# Mutating a nanobody against a DUF2283 protein

Our target was a DUF2283 domain-containing protein from Actinomycetota, possibly just one domain of it. The site lay mostly across its strands, with neighboring loops and part of a helix.

The target sequence: MTLTLGGITFDRVVYDADGDVLYLHVGDPSTAVEFEGVPEGHHVRYAVDGSLVGITLLSPKWLLEHDGEIVLTLPERTIRATDLRPVLAAV

The starting binder, a 116-residue nanobody: QVQLVESGGGLVQPGGRLRLSCAASGFADDVKFMQWYRQSPGTERELVAAIDTSGGITDYGDSVKGRFTISRDNAKTTVYLEMNSLKPEDTATYYCSAFLDGKQYWGRGTQVTVSS

Structure prediction before any mutation:
């Protein structure tokens, strides 16, 4: 399963339904060398070349149900997600 | 009411170690994603470490990887940060944080000062 957010296609998609946490990564997770928080509380991971290769979305099911969207504010752009139902449907 | 209470901060020499604790109370649900952040004056809060609800998945900021260890107890009410090989650059107020149901909760912070 793949998921595209912010123009990036993540090919590793894991949803932890008990914790309501969505883990997204491009390729091998070991390629990430930097781990940062965004103002909204989510986490992002960057490869050595500065490219965004991972996102951890906290409470995505809750946020979509109650806010209608999930927002990640990055230094150079804002990523918005409004529909993750295919990934979250397992719960 | 929700509370996160940090303890274990203090003054330590370079190369030293400290163990921070964060006690969580007042949450309606025991399942929560927990983190440590830190902030020096004039800077933004920096994510230091995170631990999932089960305690099995941990993650660390690049500047502390290999030196700091996050963990939580069996009751999942207390989260720890073991800090080894401390450097002056680690000087900051350390905040415990919990994320539950779309909200991020913060403790009041504990000061860590690394100085000769």
């Amino acid at each position: 399963m793949t998921l595209t957010l912010g123009g990036i296609t993540f090919d590793r998609v894991v949803y932890d339904a008990d914790g309501d946490v969505l883990y997204l990564h491009v390729g091998d997770p070991s390629t990430a060398v930097e781990f940062e928080g965004v103002p909204e509380g989510h986490h992002v991971r960057y490869a050595v070349d500065g490219s965004l290769v991972g996102i951890t979305l906290l409470s995505p099911k809750w946020l979509l149900e109650h806010d209608g969207e999930i927002v990640l504010t990055l230094p150079e752009r804002t990523i918005r997600a409004t529909d993750l139902r295919p990934v979250l449907a397992a719960v | 009411q929700v509370q996160l209470v940090e303890s274990g901060g203090g003054l330590v020499q370079p190369g030293g170690r400290l163990r921070l604790s964060c006690a969580a109370s007042g949450f309606a649900d025991d399942v929560k994603f927990m983190q440590w952040y830190r902030q020096s004056p004039g800077t933004e809060r920096e994510l230091v470490a995170a631990i999932d609800t089960s305690g099995g998945i941990t993650d660390y900021g690049d500047s502390v990887k290999g030196r700091f260890t996050i963990s939580r107890d069996n009751a999942k009410t207390t989260v720890y940060l073991e800090m080894n090989s401390l450097k002056p650059e680690d000087t900051a107020t350390y905040y415990c944080s919990a994320f539950l149901d779309g909200k991020q909760y913060w403790g009041r912070g504990t000061q860590v000062t690394v100085s000769s």

Numbering runs sequentially along each chain rather than by an antibody scheme. All structures and binding effects here came from computation and should not be taken as experimental results.

At the outset, the binder's Phe33 in CDR1 rested on target His43 and Leu58, and framework Leu47 lay against target Phe35 and its neighbors. CDR2 faced target Asp16, Tyr23, Phe35 and Arg45, while CDR3 reached target Gly41, Leu58, Ser59 and Trp62. We compare each mutant with the working design, the best one up to that point.

## G102T

G102T, in CDR3, was predicted to weaken binding greatly, and the starting design stayed. The binder's Gly102 had made a backbone hydrogen bond to target Ser59; with threonine, no reliable complex emerged. Perhaps this spot needed glycine's small size or backbone freedom.

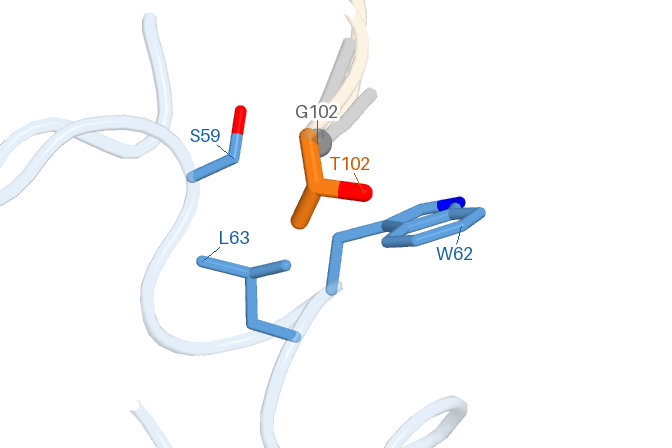
G102T overlaid on the earlier pose near target Ser59, Trp62 and Leu63, with the old side chain gray, the new one orange and target residues blue. In every panel, a dashed line is a polar contact in that particular model; some don't hold up in repeat predictions, and the text doesn't count them.

## Q104M

With Q104M, also in CDR3, the modelled interaction got stronger, giving us a new working design. Glutamine had only grazed target Gly41, whereas methionine settled against it, plausibly because a flexible nonpolar chain could lie on exposed backbone. The binder's Gln35 also gained a hydrogen bond to target His43.

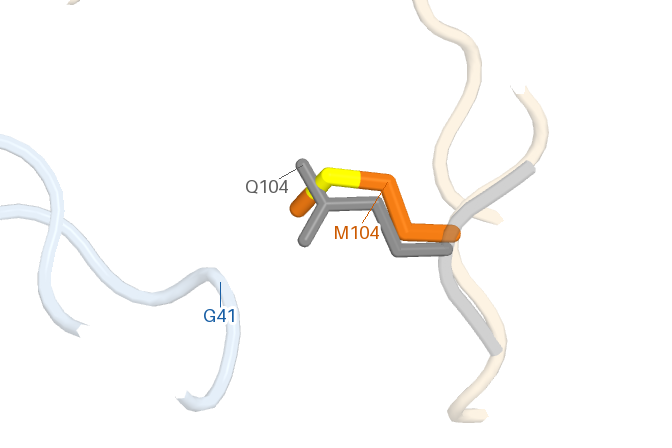
Q104M beside target Gly41.

## I57W and F99D

Pairing I57W in CDR2 with F99D in CDR3 brought a large predicted loss, and both were discarded. The binder's Ile57 had leaned on target Tyr23, and its Phe99 on target Leu58 and Ser59. The mutant had no dependable pose. Extra bulk beside tyrosine or a charge beside leucine could have been responsible.

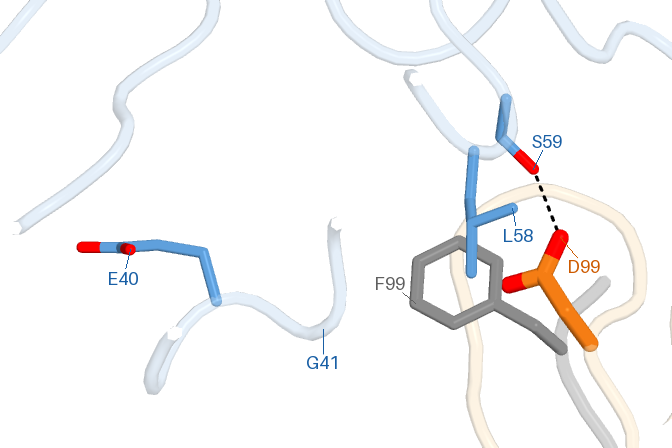
F99D with target Glu40, Gly41, Leu58 and Ser59.

## A50N

Predicted binding was much weaker with A50N in CDR2, so alanine stayed. Asparagine pressed against target Phe35 and His43, which alanine had merely brushed, but the binder lost contacts at Phe33, Thr53 and Phe99. The larger polar group may have wedged the surfaces apart.

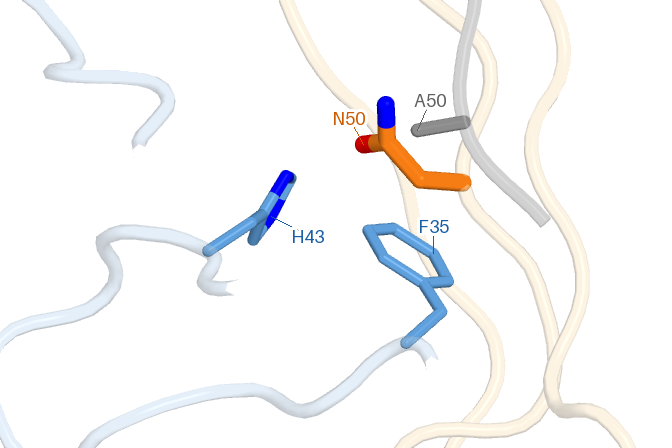
A50N near target Phe35 and His43.

## T53I

T53I, in CDR2, left predicted binding about the same and was not kept. Threonine's hydrogen bond to target Asp16 and contact with target Gly19 vanished, as did two CDR3 backbone bonds to target Ser59. New contacts from the binder's Lys32, Asp52 and Ser54 may have compensated.

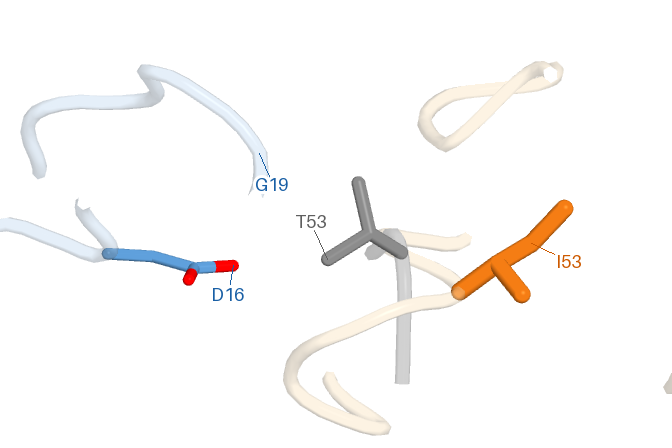
T53I near target Asp16 and Gly19.

## F33I

The CDR1 mutation F33I was predicted to weaken binding, and we kept phenylalanine. Its ring had spanned target Val21, His43 and Leu58, while isoleucine reached only Leu58. Being hydrophobic was apparently not enough without the ring's breadth.

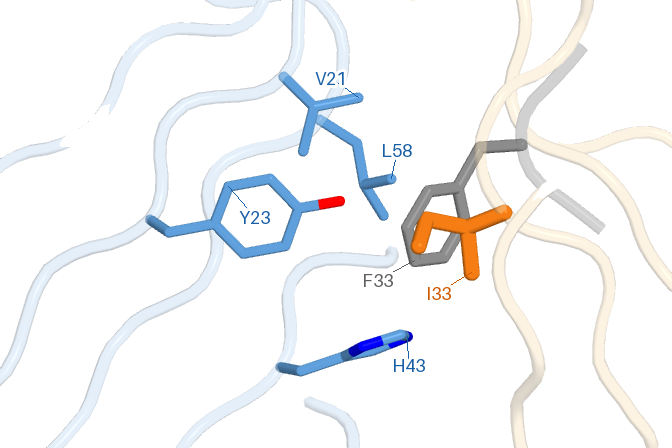
F33I among target Val21, Tyr23, His43 and Leu58.

## A50Y, D59N and G102R

Combining A50Y, D59N and G102R made the modelled interaction far weaker, and none was retained. No trustworthy pose was found. The mutant enlarged two small binder residues and removed the charge behind the salt bridge from binder Asp59 to target Arg45, so we cannot single out a cause.

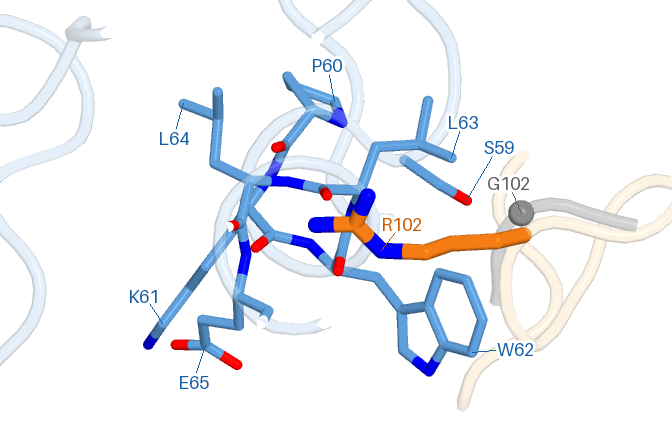
G102R overlaid on the earlier pose, beside target Ser59 through Glu65.

## D52F, T53K and D59P

D52F, T53K and D59P, all in CDR2, gave a large predicted loss and were dropped. The binder's Asp52 had sat near the like charge of target Asp16. This mutant removed that pairing, but also the threonine that bonded to Asp16 and the aspartate that bridged to target Arg45. Its placement was uncertain, leaving the cause open.

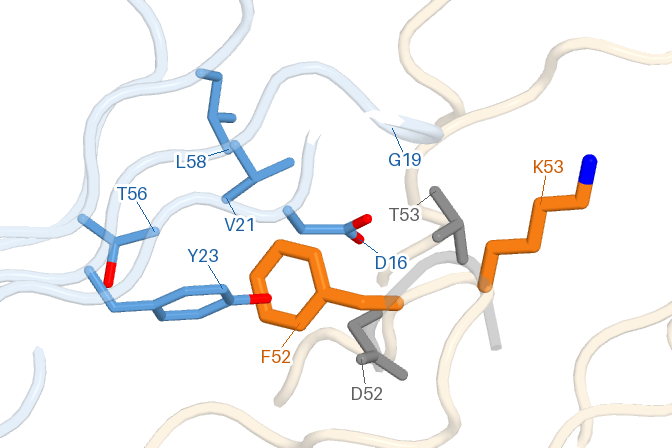
D52F and T53K overlaid on the earlier pose near target Asp16, Gly19, Val21 and Tyr23.

## F33Y, L100K and D101P

With F33Y, L100K and D101P, predicted binding was far weaker, and the working design stood. Tyrosine kept phenylalanine's partners and added target Tyr23; lysine, like leucine, hardly reached target Ser59. Proline still touched target Trp62, but binder positions 101 and 102 both lost their backbone bonds to Ser59. Proline's missing amide hydrogen and rigid ring offered one possible explanation.

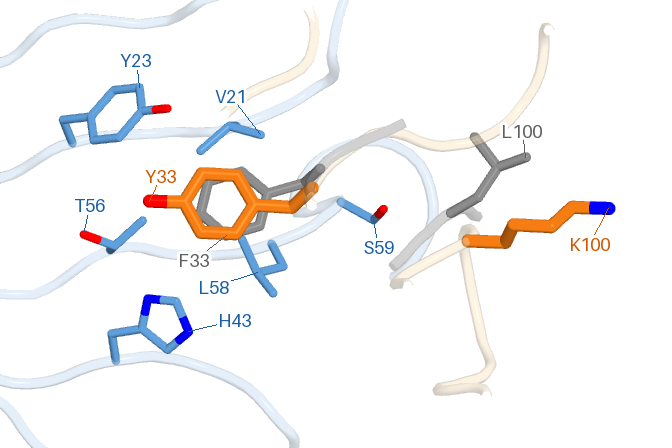
F33Y and L100K with target Val21, Tyr23, His43, Leu58 and Ser59.

## F33W, T53Q and G102V

The modelled interaction weakened sharply with F33W, T53Q and G102V, which were set aside. No credible pose remained to inspect. Replacing the binder's Gly102 beside target Ser59 might have sufficed, so this told us little about tryptophan or glutamine.

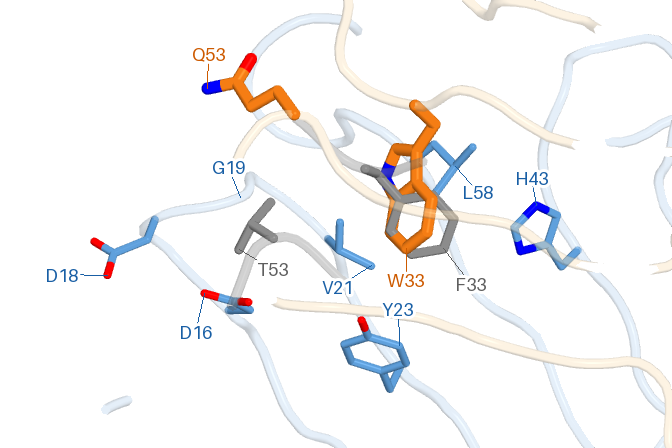
F33W and T53Q near target Asp16, Gly19, Val21, His43 and Leu58.

## F33N, F99Y and D101P

F33N, F99Y and D101P were predicted to weaken binding greatly and were not adopted. Asparagine hydrogen-bonded to target Tyr23 but gave up target Val21 and His43. Tyrosine preserved the contacts with target Leu58 and Ser59, while proline again lacked the backbone bond to Ser59. Lost packing and lost bonding could both have mattered.

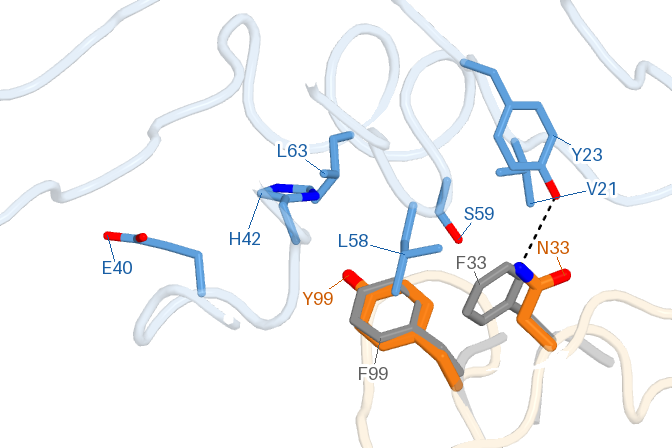
F33N and F99Y near target Val21, Tyr23, Leu58 and Ser59.

## D52N and D101R

D52N with D101R produced a predicted gain, and both entered the working design. Asparagine turned the like-charge encounter with target Asp16 into a hydrogen bond. Arginine lay against target Trp62, though without the backbone bond to target Ser59. Shedding two negative charges probably suited this acidic target, but their contributions were not separated.

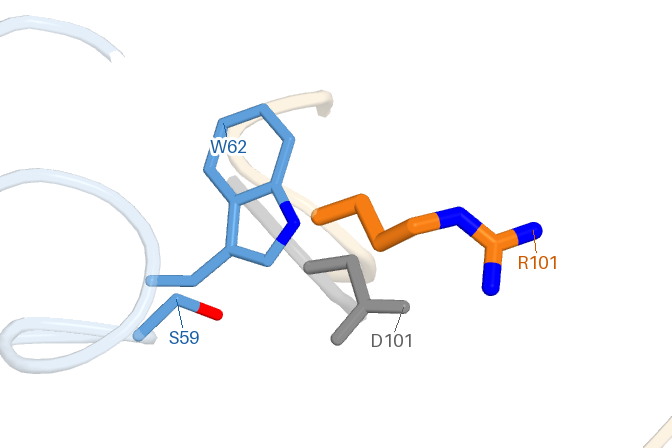
D101R with target Ser59 and Trp62.

## G55I, L100F and K103R

Predicted binding was stronger with G55I, L100F and K103R, so all three were carried forward. None of the old residues had held a steady contact. Now isoleucine rested on target Asp16, phenylalanine skimmed target Ser59, and arginine still had no lasting partner. The binder's Asn52 gained a hydrogen bond to target Tyr23, and its Ser54 one to Asp16. That suggested a better-seated CDR2, although no mutation was tested alone.

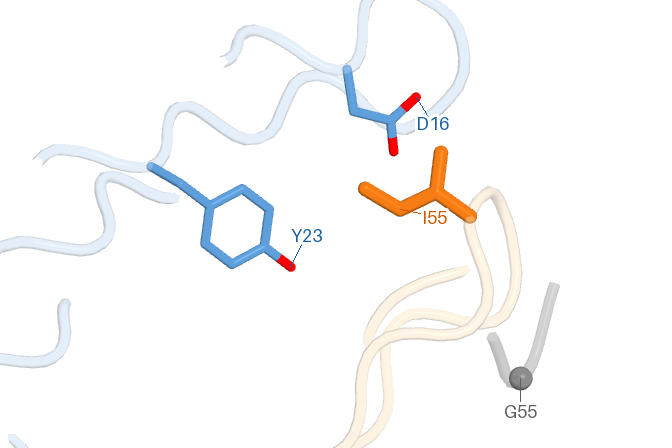
G55I near target Asp16 and Tyr23, with the old binder overlaid on the new pose.

## M104N

M104N made little difference to predicted binding, and methionine stayed. The shorter asparagine only grazed target Gly41, while the binder's Gln35 gained packing on target His43, perhaps offsetting the looser fit.

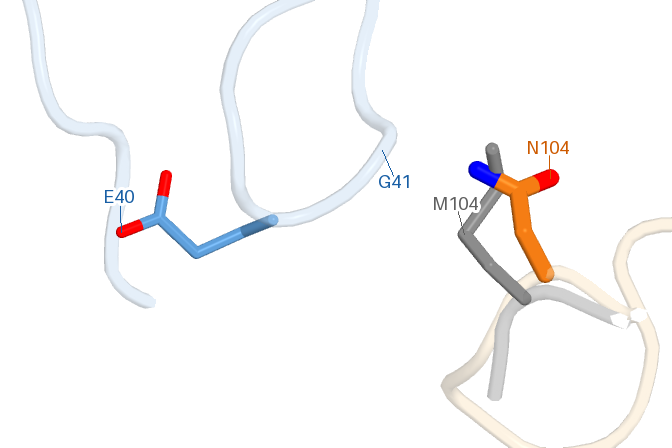
M104N beside target Glu40 and Gly41.

## N52H and I55R

A large predicted loss followed N52H and I55R, and neither was kept. Histidine packed against target Val21 and Tyr23 and still bonded to Tyr23, but no longer to target Asp16. Arginine touched Asp16, as isoleucine had, without forming a salt bridge. The binder's Phe33 lost target Val21 and its Gly102 lost target Ser59, suggesting that the added bulk shifted the interface.

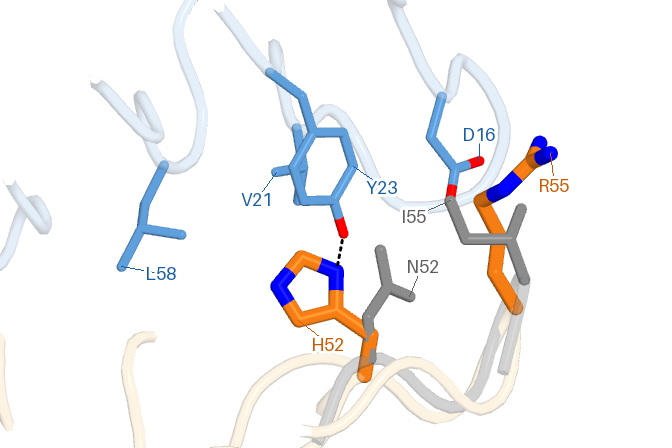
N52H and I55R with target Asp16, Val21, Tyr23 and Leu58.

## I57V and D59V

The modelled interaction got weaker with I57V and D59V, leaving the working design unchanged. The valines maintained the contacts with target Tyr23 and Phe35, respectively, but the salt bridge to target Arg45 disappeared. That was the likelier cost, though the pair did not isolate it.

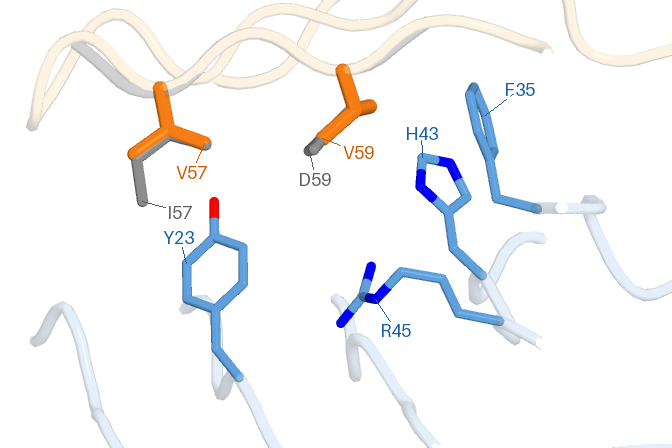
I57V and D59V near target Tyr23, Phe35, His43 and Arg45.

## G102L

G102L was predicted to weaken binding severely, so glycine remained. Leucine reached target Trp62, but the backbone bond to target Ser59 broke. The binder's Arg101 also came off Trp62, and its Phe99 off target Gly41. As with threonine, a side chain here seemed incompatible with the loop's close fit.

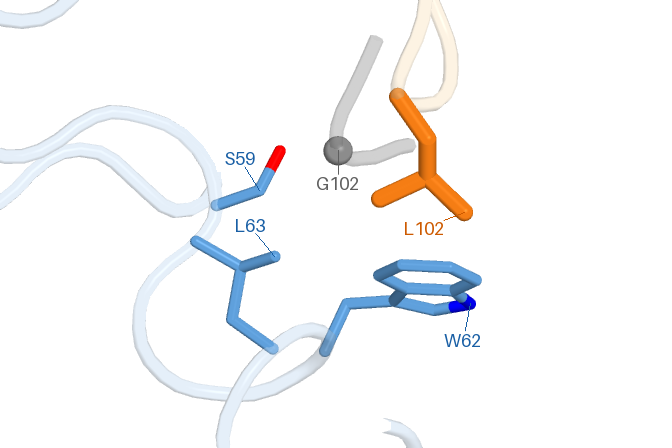
G102L beside target Ser59, Trp62 and Leu63.

## M104Q

Restoring glutamine with M104Q left the modelled interaction essentially unchanged, and we retained methionine. Glutamine only brushed target Glu40 and Gly41, while the binder's Gln35 gained packing on target His43. Methionine's earlier advantage did not reappear in this background, and the contacts did not clearly explain why.

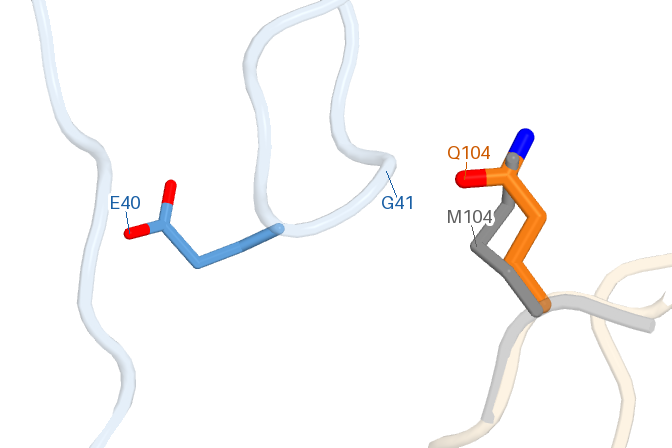
M104Q beside target Glu40 and Gly41.

## N52D and R101K

Predicted binding was weaker with N52D and R101K, and both were discarded. Aspartate kept the hydrogen bond to target Tyr23 but again faced target Asp16 with a like charge. Lysine stayed against target Trp62, yet lacked the backbone bond to it that arginine made in the working design. Either change could have contributed.

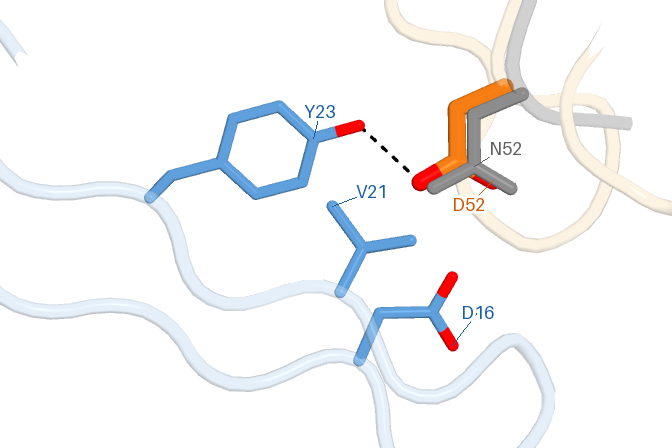
N52D with target Asp16, Val21 and Tyr23.

## The design and its target

The best design carried D52N, G55I, L100F, D101R, K103R and Q104M. Its predicted binding was far stronger than the starting design's, and its interface was modelled with confidence.

Its sequence: QVQLVESGGGLVQPGGRLRLSCAASGFADDVKFMQWYRQSPGTERELVAAINTSIGITDYGDSVKGRFTISRDNAKTTVYLEMNSLKPEDTATYYCSAFFRGRMYWGRGTQVTVSS

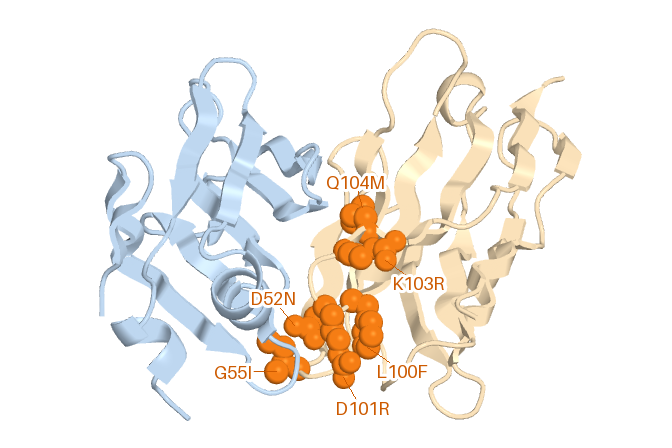
The final complex, with the target pale blue, the binder pale orange and side chains that differ from the start as orange spheres.

So what did this target want? The predictions favored broad nonpolar rings around target Leu58, supplied by the binder's Phe33 and Phe99. Around target Asp16 and Tyr23, they favored neutral hydrogen bonding from binder Asn52 and Ser54, with packing from Ile55 and Ile57. The binder's Leu47 covered target Phe35, and its acidic Asp59 paired with target Arg45. In CDR3, the predictions favored Gly102 bonding to target Ser59 and Arg101 lying against target Trp62, while position 104 accepted several side chains.

The clearest things to avoid, from single mutations, were replacing the binder's Gly102, swapping its Phe33 ring for isoleucine, and enlarging its Ala50 to asparagine. More tentatively, since the mutations came in groups, the predictions disfavored a negative charge facing target Asp16, proline at binder position 101, and giving up the salt bridge to target Arg45.